# Tuning a helical minibinder against a laminin G-like domain

This site on the laminin G-like domain of the *Caenorhabditis elegans* basement membrane proteoglycan poses a mixed chemical problem. Nonpolar strand residues lie beside loops rich in asparagine and acidic groups, so a binder has to cover greasy surface while accommodating polar neighbours. Every structure and effect described here comes from computational prediction, not measurement.

Target sequence: DDFIPVIDGEPIELPPLSDEEIVNLDIEITLNTANPKGIIFETKRINSGDLLATPYDTIHHEAKITDYGTVLYEFDIGNGRQIVETTNPINPNEWNVIKIKNDKNQVTIQLNDESATIRQHTNPLPSLSTGVNRPVFIGGRHEPTNEANDFRGIISQVVLSGHNVGLGDARIPSSVVKYDAC

Starting binder, 70 residues: MTKEELLIEIYKKMYEAYEEALRKKDARKFLRYSEKLVKIAKKSGFFSQKELNIIWNTLFDNLVEIAKRQ

Predicted structure:
């Protein structure tokens, strides 16, 4: 079912990314918020029921809205921590489309129709651990921090690897508005 | 139309849409209609970004309330 998540500090949890998706991330998120802040999405290893990542699994992806309203994407796909950021800030109380593509050669981030920011990877990619559970959290972190900087807004579309994400398998907090597609 | 007249009309129409959405359990219609109201406010040129954020947050609070009552 399609729906429009209304997020007020509690993330939606989507099924884990595949091993291929972790090193070839291709995500598009459409959002609208009056107060640009907070985590747009996060993926990182979690153990079953365990709240702590191990110190040896640094692979993660995180996009957040900065204090300046720009979108900063921070990641490590086995080749060290790297960051890319949009040139311009999110437009408040309007729909914004954020596109992130990260593959073995380069990472790009694009806000709306603006020129993409492109960065080449600087280190060779090592072999990655397979079969590790890395769910996708939309609109927040796996472990909430009780901070005033939580995302508060509407996320109307999530596209992973070119396909709209169905939210039927998602964990949806009570604050999420859900309705069927027309 | 003055700034104050437009603001009153926006809140009146948003409230009417909110009440209808509660009766019919139709948050999608409320969202579509209310975001058009925010666009009208923005295009008017009357409102600062802070004021537009307040109008949008009213939309958002109403959506949360509609969801809680479904």
């Amino acid at each position: 079912d399609d729906f429009i998540p209304v997020i007020d500090g509690e993330p939606i949890e989507l099924p884990p990314l595949s091993d291929e998706e972790i090193v070839n991330l291709d995500i598009e998120i459409t959002l609208n918020t009056a107060n640009p802040k907070g985590i747009i999405f996060e993926t990182k290893r979690i153990n079953s029921g365990d709240l702590l990542a191990t110190p040896y699994d640094t692979i993660h992806h995180e996009a957040k809205i900065t204090d300046y309203g720009t979108v900063l994407y921070e990641f490590d796909i086995g080749n060290g921590r790297q960051i890319v950021e949009t040139t311009n800030p999110i437009n408040p109380n309007e729909w914004n489309v954020i596109k992130i593509k990260n593959d073995k050669n380069q990472v790009t981030i694009q806000l709306n129709d603006e020129s993409a920011t492109i960065r080449q990877h600087t280190n060779p990619l090592p072999s990655l651990s397979t079969g590790v559970n890395r769910p996708v959290f939309i609109g927040g972190r796996h472990e909430p921090t009780n901070e005033a900087n939580d995302f508060r807004g509407i996320i109307s579309q999530v596209v992973l690897s070119g396909h709209n994400v169905g939210l039927g398998d998602a964990r949806i907090p009570s604050s999420v508005v859900k309705y069927d597609a027309c | 139309m003055t700034k104050e007249e437009l603001l009153i009309e926006i809140y009146k129409k948003m409230y009417e849409a909110y009440e209808e959405a509660l009766r019919k359990k139709d948050a999608r219609k409320f969202l579509r209609y209310s975001e058009k109201l925010v666009k009208i406010a923005k295009k008017s040129g009357f409102f600062s970004q802070k004021e537009l954020n307040i109008i949008w947050n009213t939309l958002f609070d109403n959506l949360v309330e509609i969801a809680k009552r479904q």

The binder meets the target with helices 2 and 3. Each round mutates the template, meaning the best design so far.

## Round 1: alanine in place of Phe60, lysine in place of Leu63

With both mutations, the complex is predicted to be far looser than with the template. On helix 3, Phe60 lies against target Val6, Arg152, Gly153 and Ile154, while Leu63 shares Val6 and Ile154. The variant cannot be placed reliably. Losing the ring and putting a charge on nonpolar surface could both hurt.

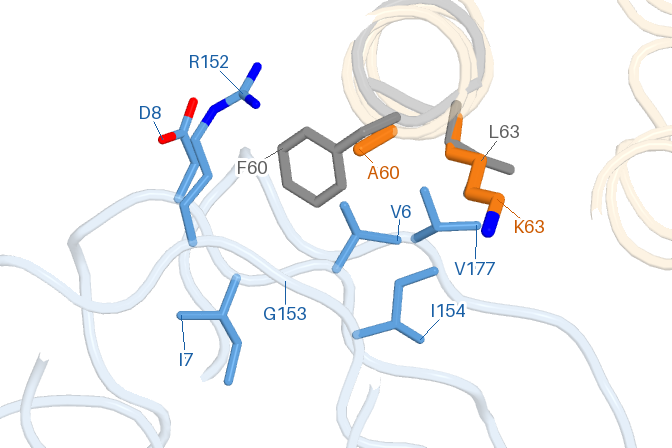
Alanine in place of Phe60 and lysine in place of Leu63, overlaid on the template's pose, with old side chains gray, new ones orange and target residues, including Val6 and Ile154, blue. These views use one predicted model apiece and draw its polar contacts as dashes; the text counts only contacts that most of the models share.

## Round 2: isoleucine in place of Gln49, glutamine in place of Phe60

This variant shows greatly reduced predicted binding. The template's Gln49, on helix 3, rests against target Pro92, but the new contacts are uncertain. Polar glutamine is probably a poor substitute for the phenyl ring, though the mutations cannot be separated here.

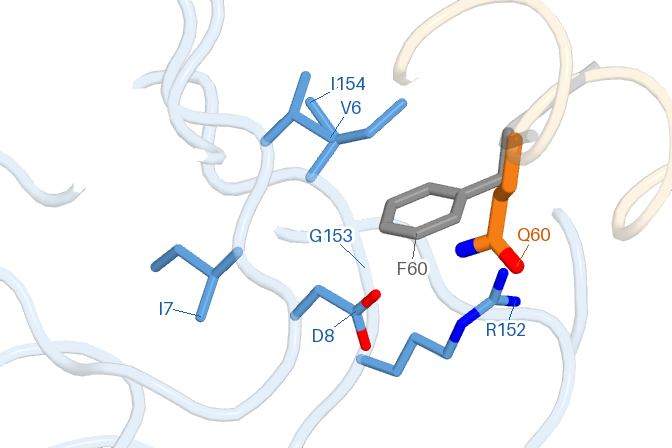
Glutamine in place of Phe60, overlaid on the template's pose near target Val6, Arg152 and Ile154.

## Round 3: alanine in place of Arg32, isoleucine in place of Asn53

In the computational screen, this pair is predicted to weaken binding. Binder Arg32, on helix 2, has no steady partner on the target, whereas Asn53, on helix 3, hydrogen-bonds to target Asn93 and the Ala34 backbone. No dependable arrangement emerges. Isoleucine's side chain cannot make those bonds, a plausible but unisolated cause.

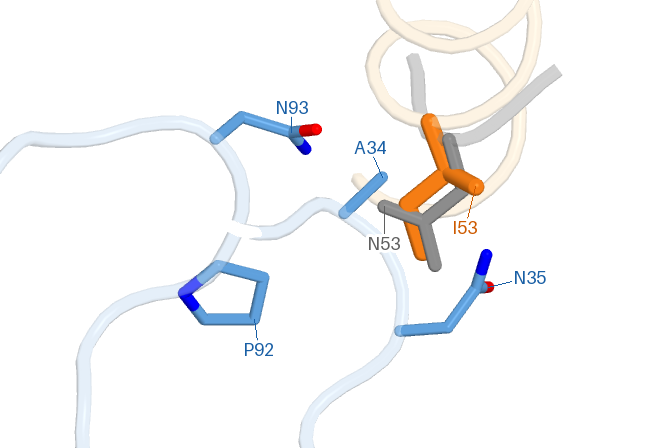
Isoleucine in place of Asn53, with target Ala34 and Asn93.

## Round 4: glutamate in place of Phe60

For this variant, the interface is predicted to bind far worse. Although the new geometry is unclear, the single mutation shows that position 60 matters on its own. Target Arg152 might seem to welcome an acid, but burying a carboxylate against Val6 and Ile154 probably costs more than a salt bridge could repay.

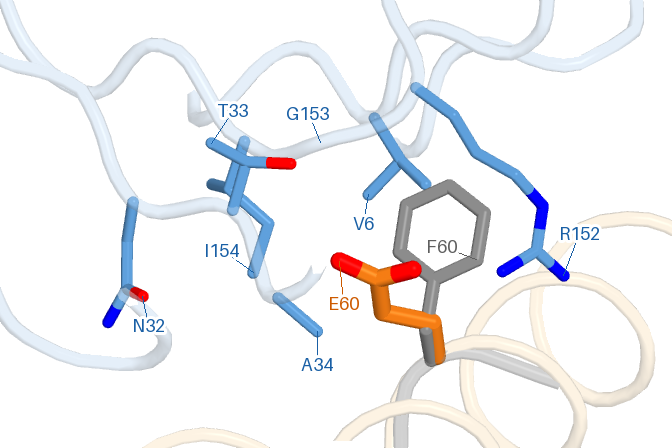
Glutamate in place of Phe60, overlaid on the template's pose near target Val6, Arg152 and Ile154.

## Round 5: valine in place of Leu63

Valine here seems to diminish predicted affinity. Leucine reaches target Val6 and Ile154, while the variant has no trustworthy placement. Being nonpolar is apparently not enough: valine is shorter, and its beta branching suits a helix less well.

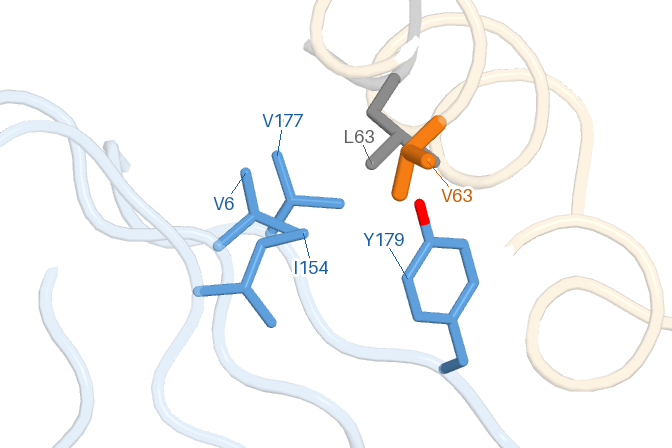
Valine in place of Leu63, with target Val6 and Ile154.

## Round 6: glutamine in place of Lys39

The modelled complex bearing this glutamine is likely tighter than with the template. Lys39, on helix 2, makes no lasting target contact, whereas glutamine hydrogen-bonds to the backbone of target Asn93.

Elsewhere, binder Trp56 gains contact with target Gly153, while Glu35 and Asn53 lose their respective hydrogen bonds to target Trp95 and the Ala34 backbone. The benefit may therefore reflect a small resettling as well as the new bond. This variant becomes the template.

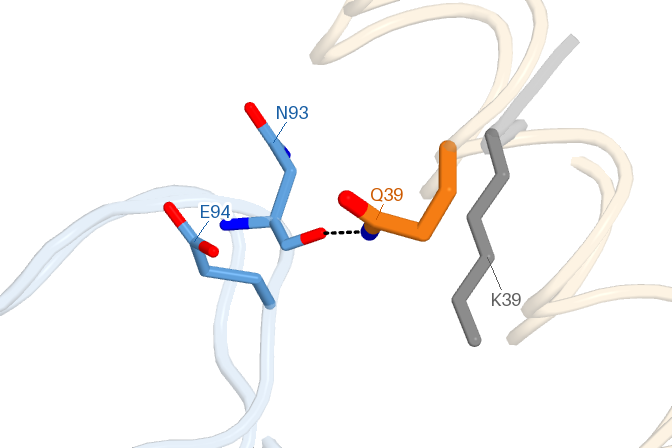
Glutamine in place of Lys39, with target Asn93 and Glu94.

## Round 7: phenylalanine in place of Arg28, asparagine in place of Trp56

The double variant shows sharply reduced computed binding. Arg28, on helix 2, leans on target Asp2 and Ile4. Trp56, on helix 3, hydrogen-bonds to target Asn32 and covers it along with Thr33, Ala34, Asn93, Gly153 and Ile154. The new contacts are unresolved. Asparagine looks too small to span that surface, though losing Arg28 may contribute.

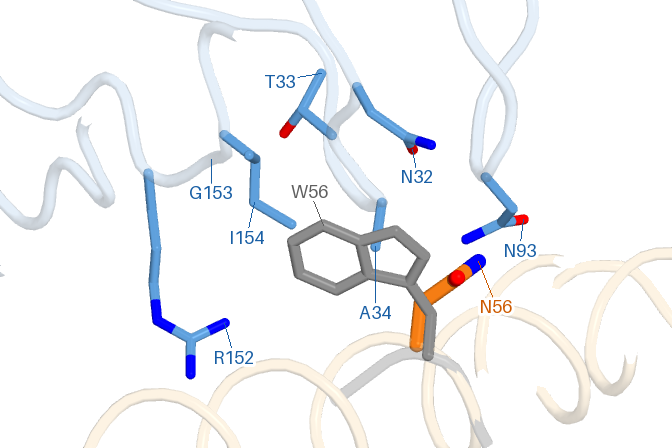
Asparagine in place of Trp56, overlaid on the template's pose near target Asn32, Asn93 and Ile154.

## Round 8: valine in place of Ala67

This mutation is predicted to leave binding about unchanged. Near the end of helix 3, alanine sits against target Val177 and Tyr179, while valine only grazes Val6 and Val177. The extra bulk apparently buys no useful packing, and the template keeps alanine.

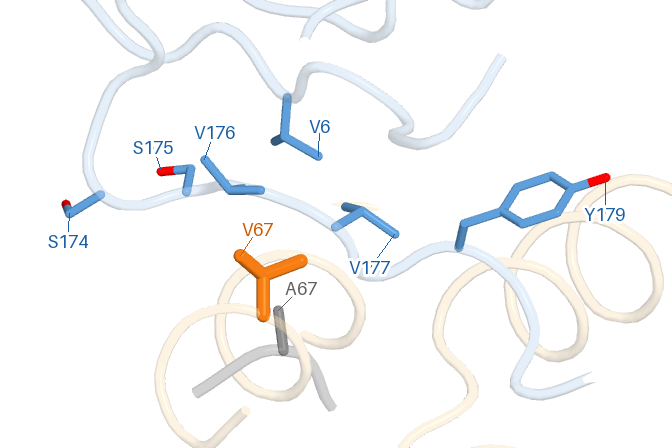
Valine in place of Ala67, with target Val6, Val177 and Tyr179.

## Round 9: aspartate in place of Glu35

For the aspartate variant, the interface is expected to bind better. Glutamate, on helix 2, rests on target Trp95, whereas aspartate just brushes Asn32, Asn93 and Trp95. These contacts do not explain the gain, although a shorter acid may be easier to accommodate. Asp35 joins Gln39 in the template.

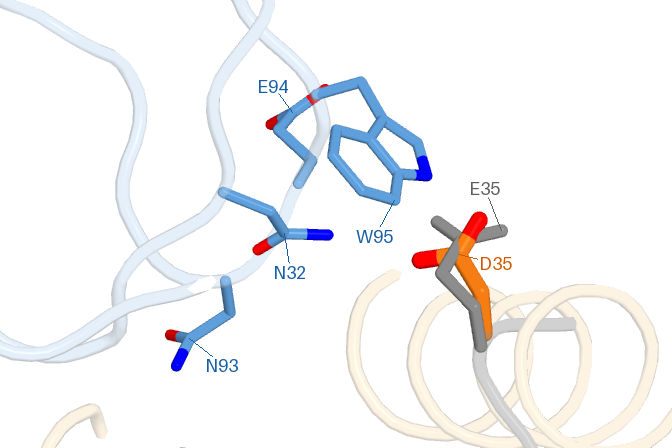
Aspartate in place of Glu35, with target Asn32, Asn93 and Trp95.

## Round 10: tyrosine in place of Leu52

Tyrosine here seems to cut predicted affinity severely. Leu52, on helix 3, only skims target Asn93, so lost contact hardly explains the drop. The variant finds no convincing fit; perhaps the larger ring crowds the target loop or disturbs the binder's own helices.

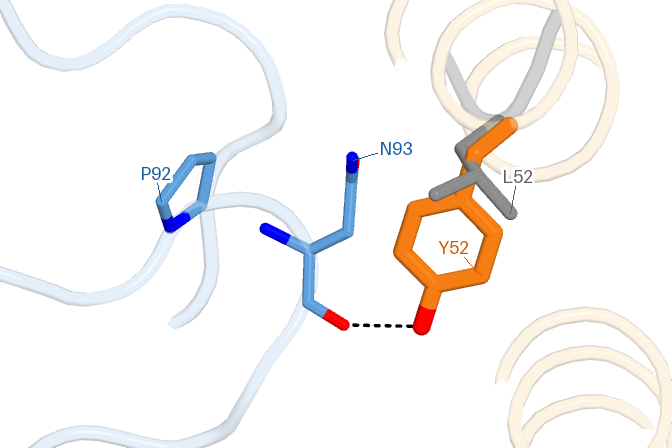
Tyrosine in place of Leu52, with target Pro92 and Asn93.

## Round 11: glutamate in place of Ile54, leucine in place of Ala67

In the screen, these mutations are predicted to strengthen binding. Position 54, on helix 3, has no consistent target contact with either side chain. At 67, alanine's contact with target Tyr179 gives way to leucine packing against Val6. Leucine may reach what valine could only graze, and glutamate may suit a solvent-facing spot, but neither is tested alone. Both enter the template.

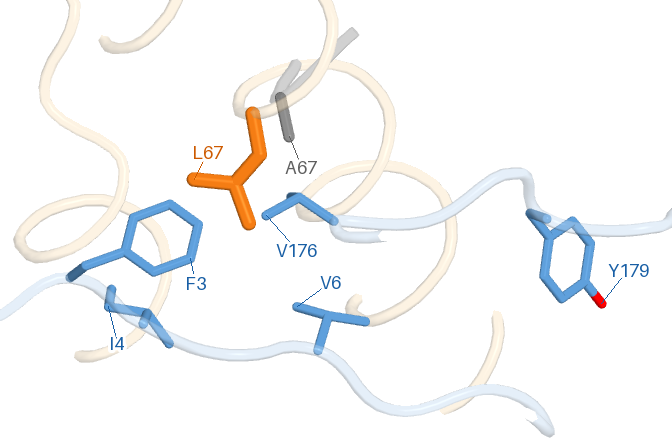
Leucine in place of Ala67, with target Val6 and Tyr179.

## Round 12: glutamine in place of Trp56

The complex bearing this mutation is predicted to be much looser than with the template. Glutamine still touches target Ala34 and Asn93, but loses the Asn32 hydrogen bond and the packing against Asn32, Thr33, Gly153 and Ile154.

Other binder residues shift too: Phe60 trades target Val6 for Thr33, Leu31 leaves target Trp95, and Lys42 gains packing against target Glu94. The broad indole thus appears both to bridge loops and strands and to keep its neighbours seated.

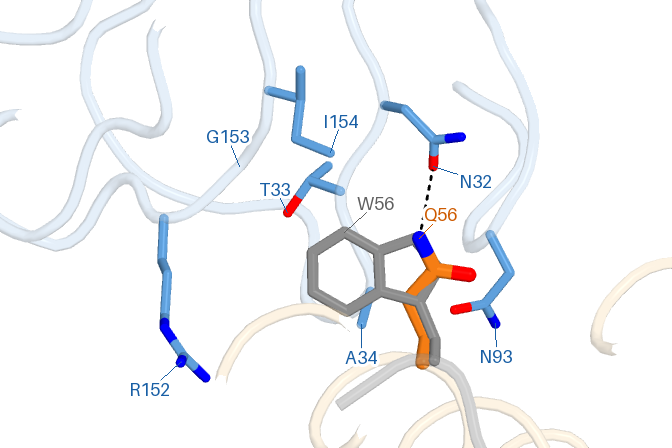
Glutamine in place of Trp56, with target Asn32, Ala34, Asn93 and Ile154.

## Round 13: glutamate in place of Phe60, proline in place of Leu63

This variant shows heavily reduced predicted binding. Both original side chains cover target Val6 and Ile154, and their replacements cannot be located with confidence. Glutamate alone is already costly in round 4, and proline, lacking a backbone NH, may also distort helix 3.

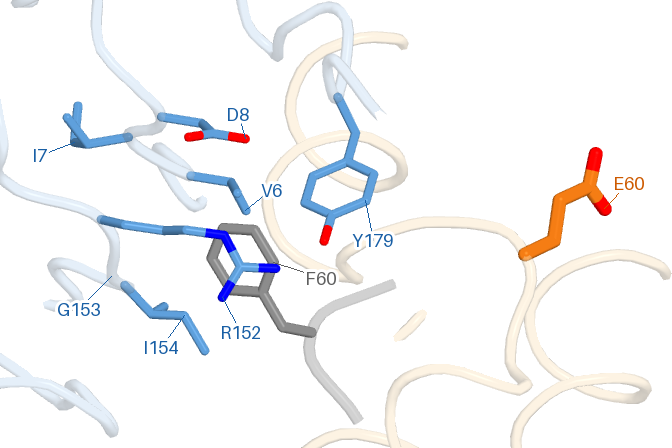
Glutamate in place of Phe60, overlaid on the template's pose near target Val6, Gly153 and Ile154.

## Round 14: glutamine in place of Trp56, valine in place of Leu63

Together, these mutations are predicted to weaken binding greatly. Both template residues touch target Ile154, and the variant's orientation is uncertain. Each mutation is unfavorable alone, so the result fits a loss of packing at both positions.

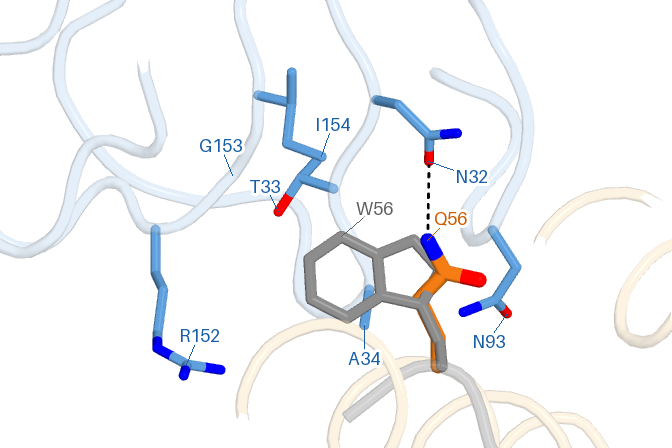
Glutamine in place of Trp56, with target Asn32, Gly153 and Ile154.

## Round 15: asparagine in place of Trp56, glutamate in place of Lys68

For this pair, the modelled interface binds far worse. Lys68, late in helix 3, lies against target Val177 in the template; the variant yields no reliable contacts. Given round 12, losing the indole could be enough, though the charge reversal's share is unknown.

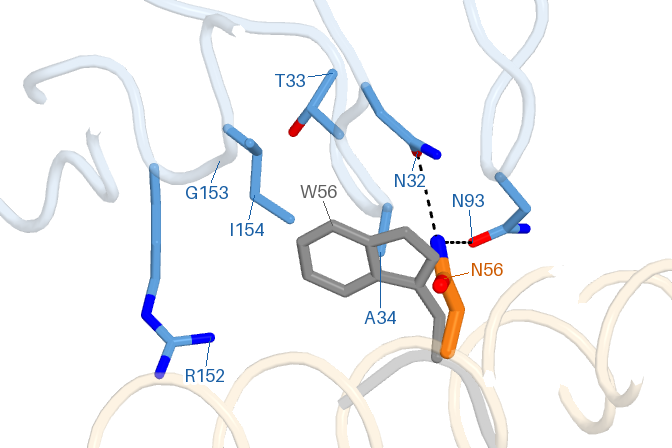
Asparagine in place of Trp56, with target Asn32, Ala34 and Asn93.

## What this target wants from a binder

The best design is the round 11 variant, carrying Asp35, Gln39, Glu54 and Leu67. It is predicted to bind far better than the start.

Final sequence: MTKEELLIEIYKKMYEAYEEALRKKDARKFLRYSDKLVQIAKKSGFFSQKELNEIWNTLFDNLVEILKRQ

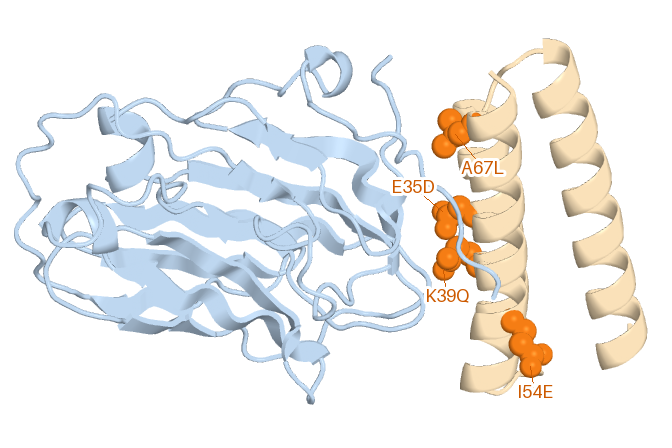
The final complex, with the target pale blue, the binder pale orange and side chains that differ from the start as orange spheres.

The predictions favor a core of large nonpolar side chains on helix 3. Tryptophan at 56 spans loops and strands while hydrogen-bonding to target Asn32, and phenylalanine at 60 and leucine at 63 cover target Val6 and Ile154. Leucine at 67 extends that row, although its benefit is seen only alongside Glu54.

Around this core, they favor glutamine at 39, reaching the target Asn93 backbone, and the shorter acid at 35. The final model also pairs binder Asn53 with target Asn93, Lys42 with target Glu94, and Asn57 and Asp61 with target Arg152, though no round isolates these contacts.

They argue against small or polar replacements for the aromatics at 56 and 60, valine at 63 and tyrosine at 52. Lysine or proline at 63 and isoleucine at 53 also look risky, on the weaker evidence of paired mutations.